# Fitting a small helical binder to ribosomal protein bL25

The surface this binder covers is a patchwork of loops and strand segments, where exposed proline, isoleucine and valine side chains lie among polar and charged ones. It belongs to large ribosomal subunit protein bL25 from the Bacteroidota/Chlorobiota group. The binder is 63 residues long and meets it with two helices.

Target sequence: MSEIVLKVKRREVGKTAAKQLRKKGLIPGVFYTKDVKAIPIVTEFKPLKPIVHTTETKIVRLQIEGEDKEYRCILKDVQIDPIRDTISHFDLYGIHEGTRLTIEVPIVLKGQAIGVREGGTLQQSLSKVKVKCLPDKIPSHFEIDISNLKIGKAIHISDIQSEGIEFELSPETVIVACLAPRVSGR

Starting binder: SLEEYVEYKRYRFVRNSQMFRRKIREGLRAGDFRAARRWLRLYRLFIRLFFRRLFRKIRRALQ

Structure prediction before any mutation:
Amino acid sequence: MSEIVLKVKRREVGKTAAKQLRKKGLIPGVFYTKDVKAIPIVTEFKPLKPIVHTTETKIVRLQIEGEDKEYRCILKDVQIDPIRDTISHFDLYGIHEGTRLTIEVPIVLKGQAIGVREGGTLQQSLSKVKVKCLPDKIPSHFEIDISNLKIGKAIHISDIQSEGIEFELSPETVIVACLAPRVSGR
Amino acid sequence: SLEEYVEYKRYRFVRNSQMFRRKIREGLRAGDFRAARRWLRLYRLFIRLFFRRLFRKIRRALQ
């Protein structure tokens, strides 16, 4: 699991304050832990980019201006404007060793499905999966090899190899399927 | 790397497409056809911008 430093400043709360920060090119966020009151924070896009623009789960070494203590946290959530492709808000969750946490882990498909080469359509139902695990068991992502995925077949949560990881979805939940080609009935 | 960028963009495409389809379905289910039409327009715009940005990045990486 890779680690990255993020320096942030405290900010004022509120919809208006957040909008003003975004107009200045800054990105509002929040840092919290299990029982700790949320700390409103703000940072710039460039340092945040490698944490957000990735399919890897990273440990963030959070440094809040004016504090000597460093927090280990993960990106719990991020809000991205899909039209502008800009980050609107981010959530950082503090890690405590020995305490399980719930985290969304990206699913990355590898290979090209046989069914797609034969004219089928790939349908990915899940891009992320929520898991509960200890911090030392957090996967950076789940890789799923779809090379042997034939038309009419699907890959389910139960097909993911996992050790020490509890999935919140049922084992039979579909991750990705290869659907039959839509052929004209004419 | 370009491969990592493409992986991330595919991930964003799947997630955003699911969101747009959900919003359209919710509008249709509620009988709010104005909202459903607005979300459909946004979905079409998203697709156009997504591929424009993706191809621009690929073109720059290949020179």

Every structure and outcome here is a computed prediction, with no binding measurements behind it. Each mutant is made from the best binder so far, called the parent sequence, and compared with it.

## 1. Binder position 33

Phe33, on the second helix, has no lasting contact with the target. Is tyrosine in its place likely to strengthen binding?

No, it is probably neutral. Tyr33 also stays clear of the target, so the added hydroxyl presumably has nothing there to engage.

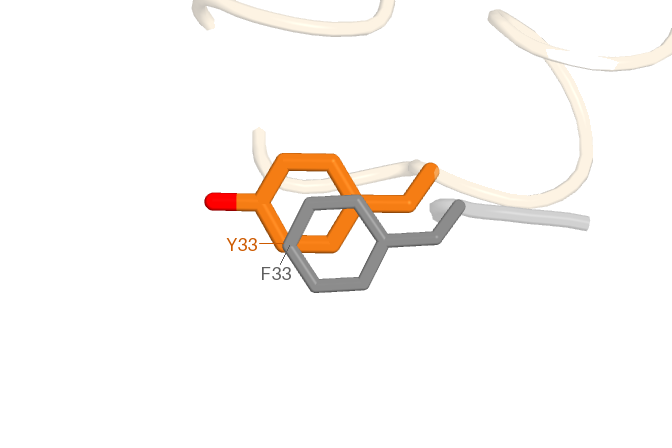
Tyrosine in place of Phe33, with no target residue near enough to draw; close-ups show old side chains in gray, new ones in orange and target residues in blue. Each close-up shows one of several predicted models, with close polar atoms joined by dashes; the text follows the consensus of the predictions, so the two can differ.

## 2. Binder positions 16, 45 and 49

This mutant has aspartate in place of Asn16, phenylalanine in place of Leu45 and lysine in place of Leu49. The asparagine rests on the target's Pro82, and both leucines on its Ile83. Would the mutant outcompete the parent sequence?

Plausibly not; they look evenly matched. Asp16 and Phe45 keep those contacts, while Lys49 only grazes Ile83. The binder's Arg12 gains a salt bridge to target Asp85, and its Arg15 a hydrogen bond to the backbone of target Val78. Gains and losses may cancel.

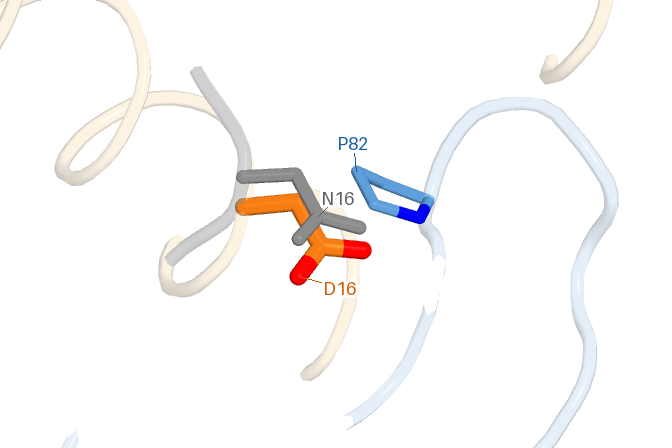
Aspartate in place of Asn16, beside target Pro82.

## 3. Binder positions 10, 18 and 53

Here we have glutamine in place of Arg10, arginine in place of Gln18 and tryptophan in place of Arg53. Arg10 brushes the target's Leu109, Leu122 and Gln124. Gln18 hydrogen-bonds to the target backbone at Gln124 and Ser125, and Arg53 does so at Ile83. Can this mutant out-bind the parent sequence?

No, it is predicted to fall far short, and no reliable bound arrangement emerges. Disrupted backbone hydrogen bonds are a plausible cause, but this mutant cannot single out one replacement.

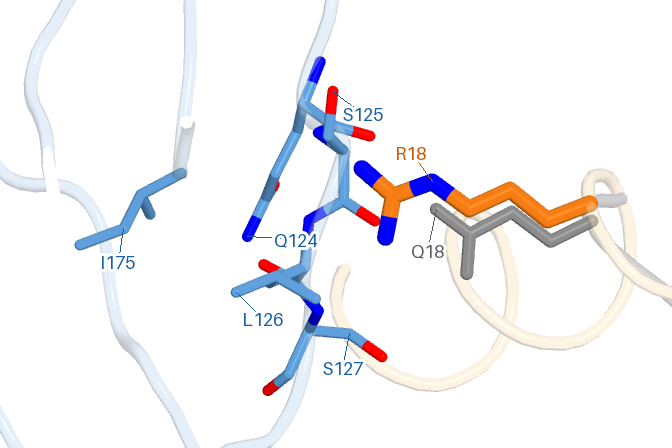
Arginine in place of Gln18, overlaid on the parent's pose near target Gln124, Ser125, Leu126 and Ser127.

## 4. Binder positions 7, 16 and 18

The first helix takes glutamine in place of Glu7, phenylalanine in place of Asn16 and asparagine in place of Gln18. Glu7 lies against the target's Thr55 and Val108, Asn16 against its Pro82, and Gln18 bonds to its backbone. Is this an improvement?

Yes, a predicted improvement, and it becomes the parent sequence. Gln7 hydrogen-bonds to target Thr55, Phe16 covers both Ile80 and Pro82, and Asn18 keeps the backbone bonds. Target Asp85 trades the binder's Lys9 for Arg12, and the binder's Arg15 bonds to the target's Val78 backbone. Burying more nonpolar surface under a ring could well help, though the credit belongs to the three replacements together.

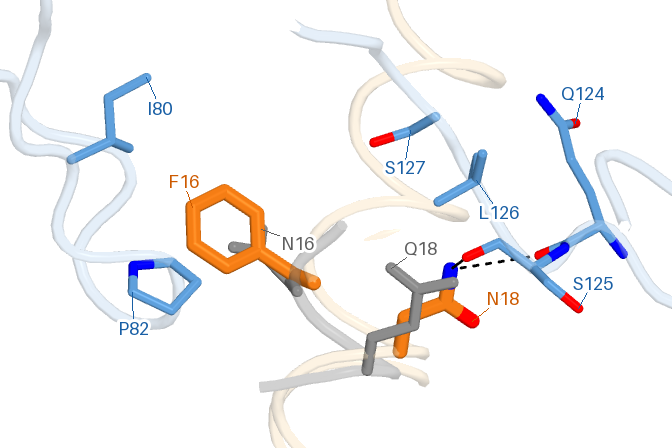
Asparagine in place of Gln18 and phenylalanine in place of Asn16, with target Ile80, Pro82, Gln124 and Ser125.

## 5. Binder position 46

Phe46 leans on the target's Pro82 from the second helix. What does tryptophan in its place do to the interaction?

Nothing notable; the modelled interaction holds. Trp46 meets the same proline and finds no new partner, so the smaller ring seems sufficient. Phe46 stays.

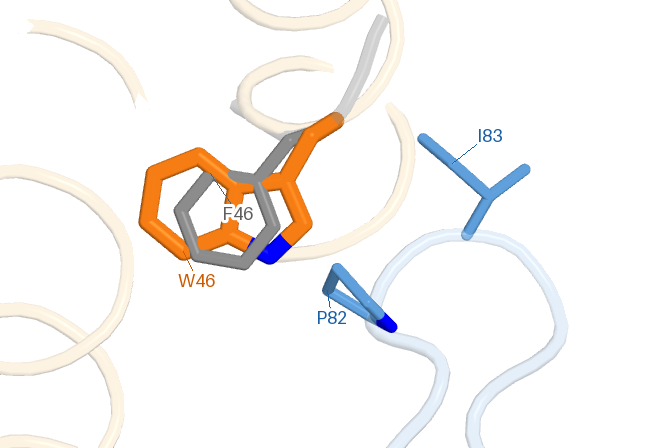
Tryptophan in place of Phe46, near target Pro82 and Ile83.

## 6. Binder position 15

Arg15 hydrogen-bonds to the backbone of target Val78 and sits near another positive charge, the target's Lys128. Does glutamate in place of Arg15 leave binding unchanged?

No, predicted binding goes up, and Glu15 joins the parent sequence. It forms a salt bridge with Lys128, and turning repulsion into attraction apparently outweighs the lost hydrogen bond. The binder's Tyr11 now touches that lysine too, and its Arg12 moves close to it, leaving target Asp85 to pair with binder Lys9 again.

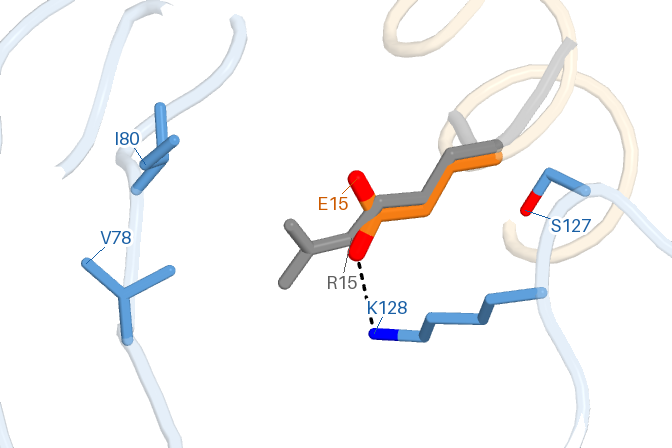
Glutamate in place of Arg15, with target Val78, Ile80, Ser127 and Lys128.

## 7. Binder position 16

Phe16 spans the target's Ile80 and Pro82. Is serine in its place likely to strengthen binding?

No, it probably weakens it. Ser16 loses Ile80 and scarcely reaches Pro82, and the binder's Asn18 drops its bond to target Gln124. A small polar side chain likely leaves this greasy patch uncovered.

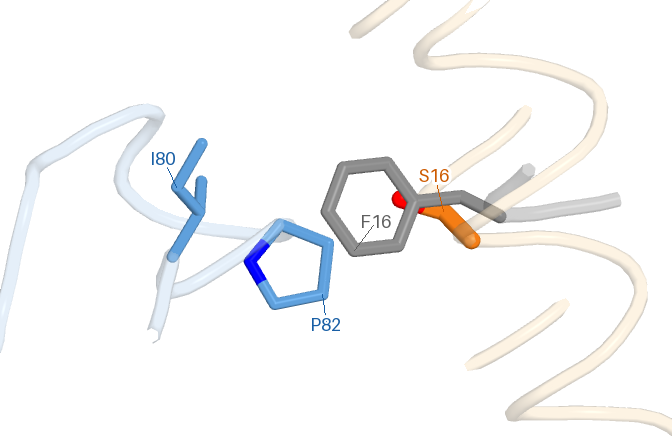
Serine in place of Phe16, facing target Ile80 and Pro82.

## 8. Binder position 16

Asparagine in place of Phe16 puts the starting residue back opposite target Ile80 and Pro82. Would this mutant outcompete the parent sequence?

No, plausibly it would lose. Asn16 reaches only the proline, and the bond from binder Asn18 to target Gln124 goes again. This isolated reversal suggests that the ring contributed to the gain in mutant 4.

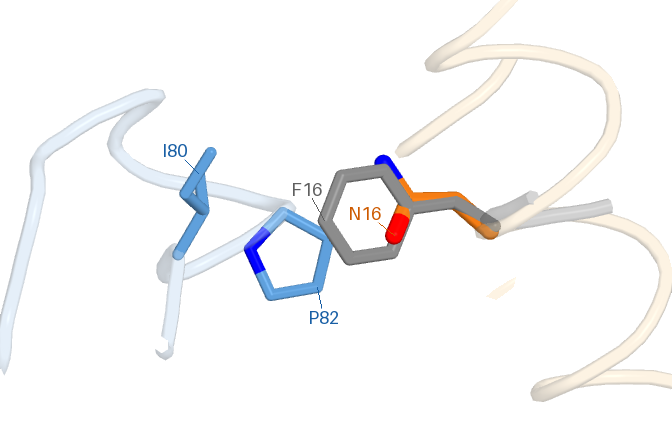
Asparagine in place of Phe16, facing target Ile80 and Pro82.

## 9. Binder positions 12, 14 and 49

This mutant carries alanine in place of both Arg12 and Val14, and methionine in place of Leu49. Arg12 lies against the target's Ile80 and near its Lys128, Val14 against its Gln124 and Ser127, and Leu49 against its Ile83. Can it out-bind the parent sequence?

No, it falls far short in the prediction. Ala12 loses touch with the target, Ala14 keeps only Gln124, and Met49 hardly meets Ile83. The combined loss of packing seems to outweigh any relief from removing a positive charge near Lys128.

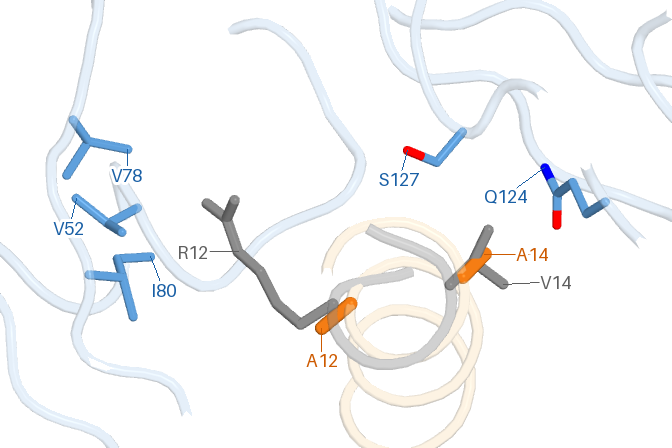
Alanine in place of Val14 and Arg12, with target Val52, Val78, Ile80, Gln124 and Ser127.

## 10. Binder positions 16, 54 and 57

Asparagine in place of Phe16 now comes with phenylalanine in place of Leu54 and glutamate in place of Lys57. Phe16 covers target Ile80 and Pro82, while the other two make no sustained contact. Is this an improvement?

No, it is a predicted step backward. Asn16 again misses Ile80, and Phe54 and Glu57 remain off the interface. Given mutant 8, losing the ring could account for the result.

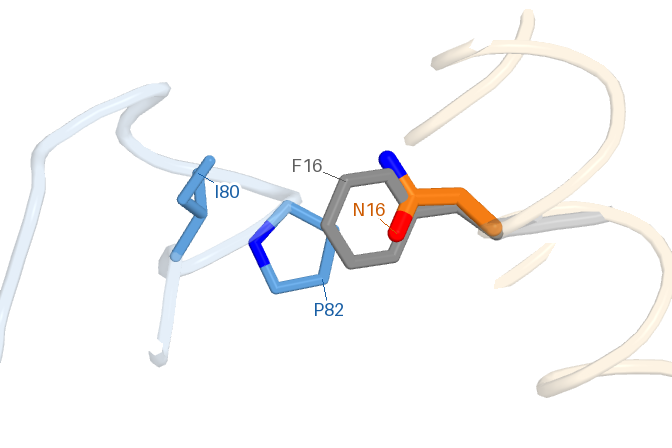
Asparagine in place of Phe16, beside target Ile80 and Pro82.

## 11. Binder position 10

Arg10 only skims the target's Leu109, Leu122 and Gln124. What does glutamine in its place do to the interaction?

Little; the interaction is expected to hold, and the parent sequence stays. Gln10 gives up those faint contacts at no evident cost. That points to position 18, position 53 or both in mutant 3, although its parent differed.

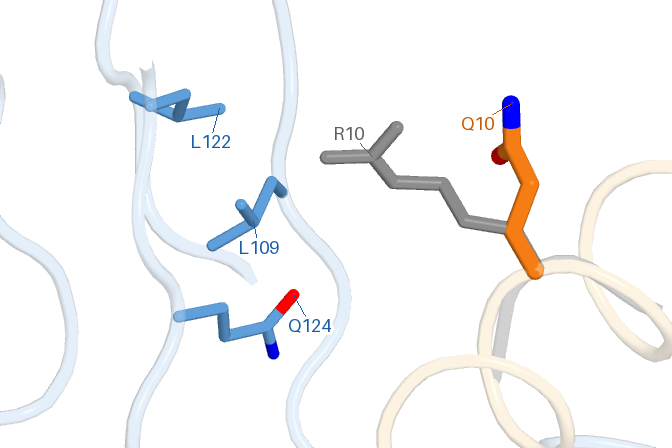
Glutamine in place of Arg10, near target Leu109, Leu122 and Gln124.

## 12. Binder positions 8, 15 and 46

The replacements are leucine in place of Tyr8, aspartate in place of Glu15 and isoleucine in place of Phe46. Tyr8 rests against the target's His53 and Thr54, Glu15 pairs with its Lys128, and Phe46 touches its Pro82. Do they leave binding unchanged?

No, predicted binding drops sharply, and the binder's placement becomes uncertain. Removing two rings while shortening the acid may weaken several anchors at once, but their shares cannot be separated.

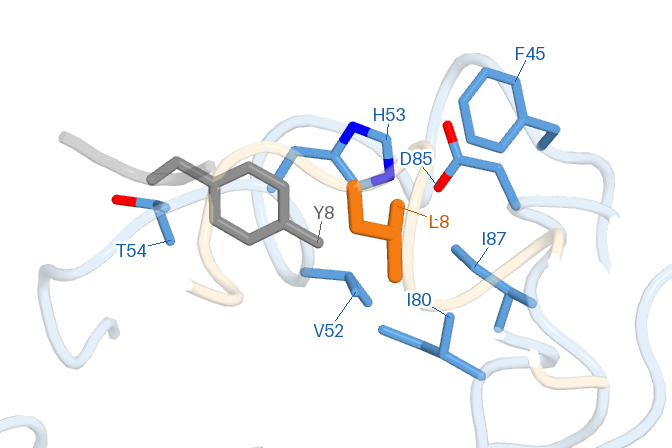
Leucine in place of Tyr8, overlaid on the parent's pose near target Val52, His53, Thr54 and Ile80.

## 13. Binder position 8

Phenylalanine in place of Tyr8 removes just the hydroxyl from the ring beside target His53 and Thr54. Is that likely to strengthen binding?

No, it probably weakens it. Phe8 keeps both contacts. The binder's Tyr11 loses target Lys128, and its Arg12 bonds to the backbone of target Val52. The hydroxyl seems to matter, though the contacts do not show why.

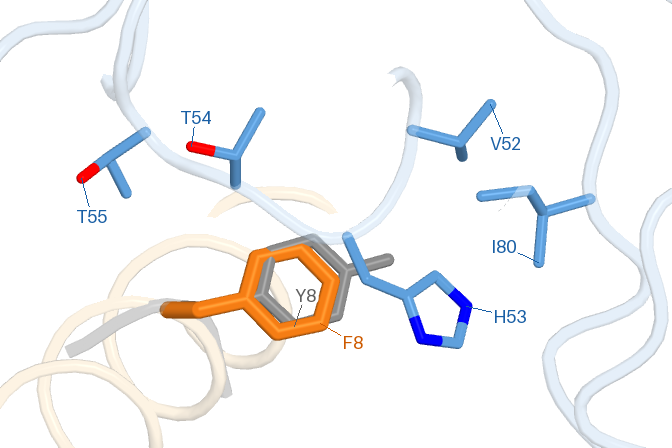
Phenylalanine in place of Tyr8, with target Val52, His53, Thr54 and Thr55.

## 14. Binder position 8

Valine in place of Tyr8 offers target His53 and Thr54 a short, branched side chain. Would this mutant outcompete the parent sequence?

No, it would plausibly lose by a wide margin. Val8 still touches both, but the neighboring Gln7 lets go of target Thr55 and Val108. The ring may help seat this end of the helix, and valine is also a poor helix former.

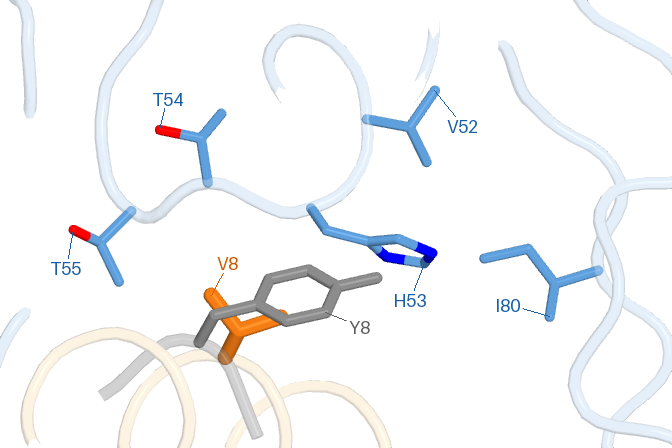
Valine in place of Tyr8, with target Val52, His53, Thr54 and Thr55.

## 15. Binder position 20

Phe20, on the first helix, also presses against the target's Pro82. With isoleucine in its place, can the mutant out-bind the parent sequence?

No, it is predicted to fall short. Ile20 makes no persistent contact. Aromatic faces stack well against proline, and isoleucine probably lacks the reach and flat shape to substitute.

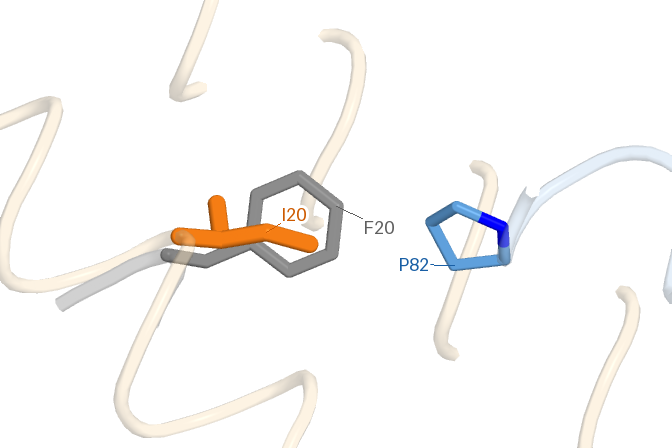
Isoleucine in place of Phe20, near target Pro82.

## 16. Binder positions 20, 45 and 49

This mutant has leucine in place of Phe20, tyrosine in place of Leu45 and alanine in place of Leu49. Phe20 meets the target's Pro82, and both leucines meet its Ile83. Is it an improvement?

No, it is a large predicted step backward. Tyr45 keeps its contact, but Leu20 leaves the proline and Ala49 makes only glancing contact with Ile83. Together the replacements likely loosen the grip on this loop.

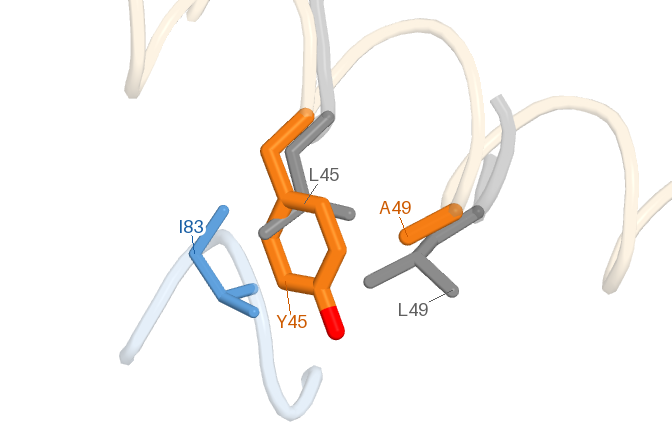
Tyrosine in place of Leu45 and alanine in place of Leu49, around target Ile83.

## What the target wants

The best design is mutant 6, which carries Gln7, Glu15, Phe16 and Asn18. It has a confidently modelled interface and is predicted to bind far better than the starting binder.

Final binder: SLEEYVQYKRYRFVEFSNMFRRKIREGLRAGDFRAARRWLRLYRLFIRLFFRRLFRKIRRALQ

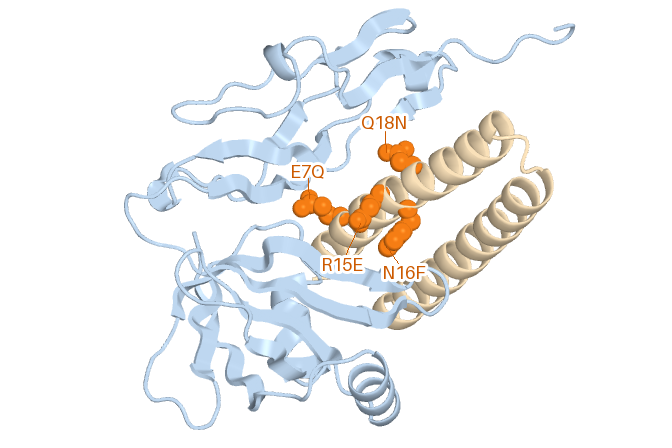
The final complex, with the target pale blue, the binder pale orange and side chains that differ from the start as orange spheres.

The predictions favor aromatic cover for the target's Ile80 and Pro82, with binder Phe16 spanning both and Phe20 and either Phe46 or Trp46 meeting the proline. They favor glutamate at binder position 15 to pair with target Lys128, and tyrosine specifically at position 8, against target His53 and Thr54.

Other supports were changed only in groups, so the case for each is less certain. The binder's Gln7, Asn18 and Arg53 supply hydrogen bonds, its Arg12 and Val14 add packing, and its Leu45 and Leu49 cover target Ile83. Binder positions 10 and 33 tolerate the replacements tried.

The predictions argue against a positive charge at binder position 15, small polar residues at 16, giving up the rings at 8 or 20, and trimming several packing side chains at once.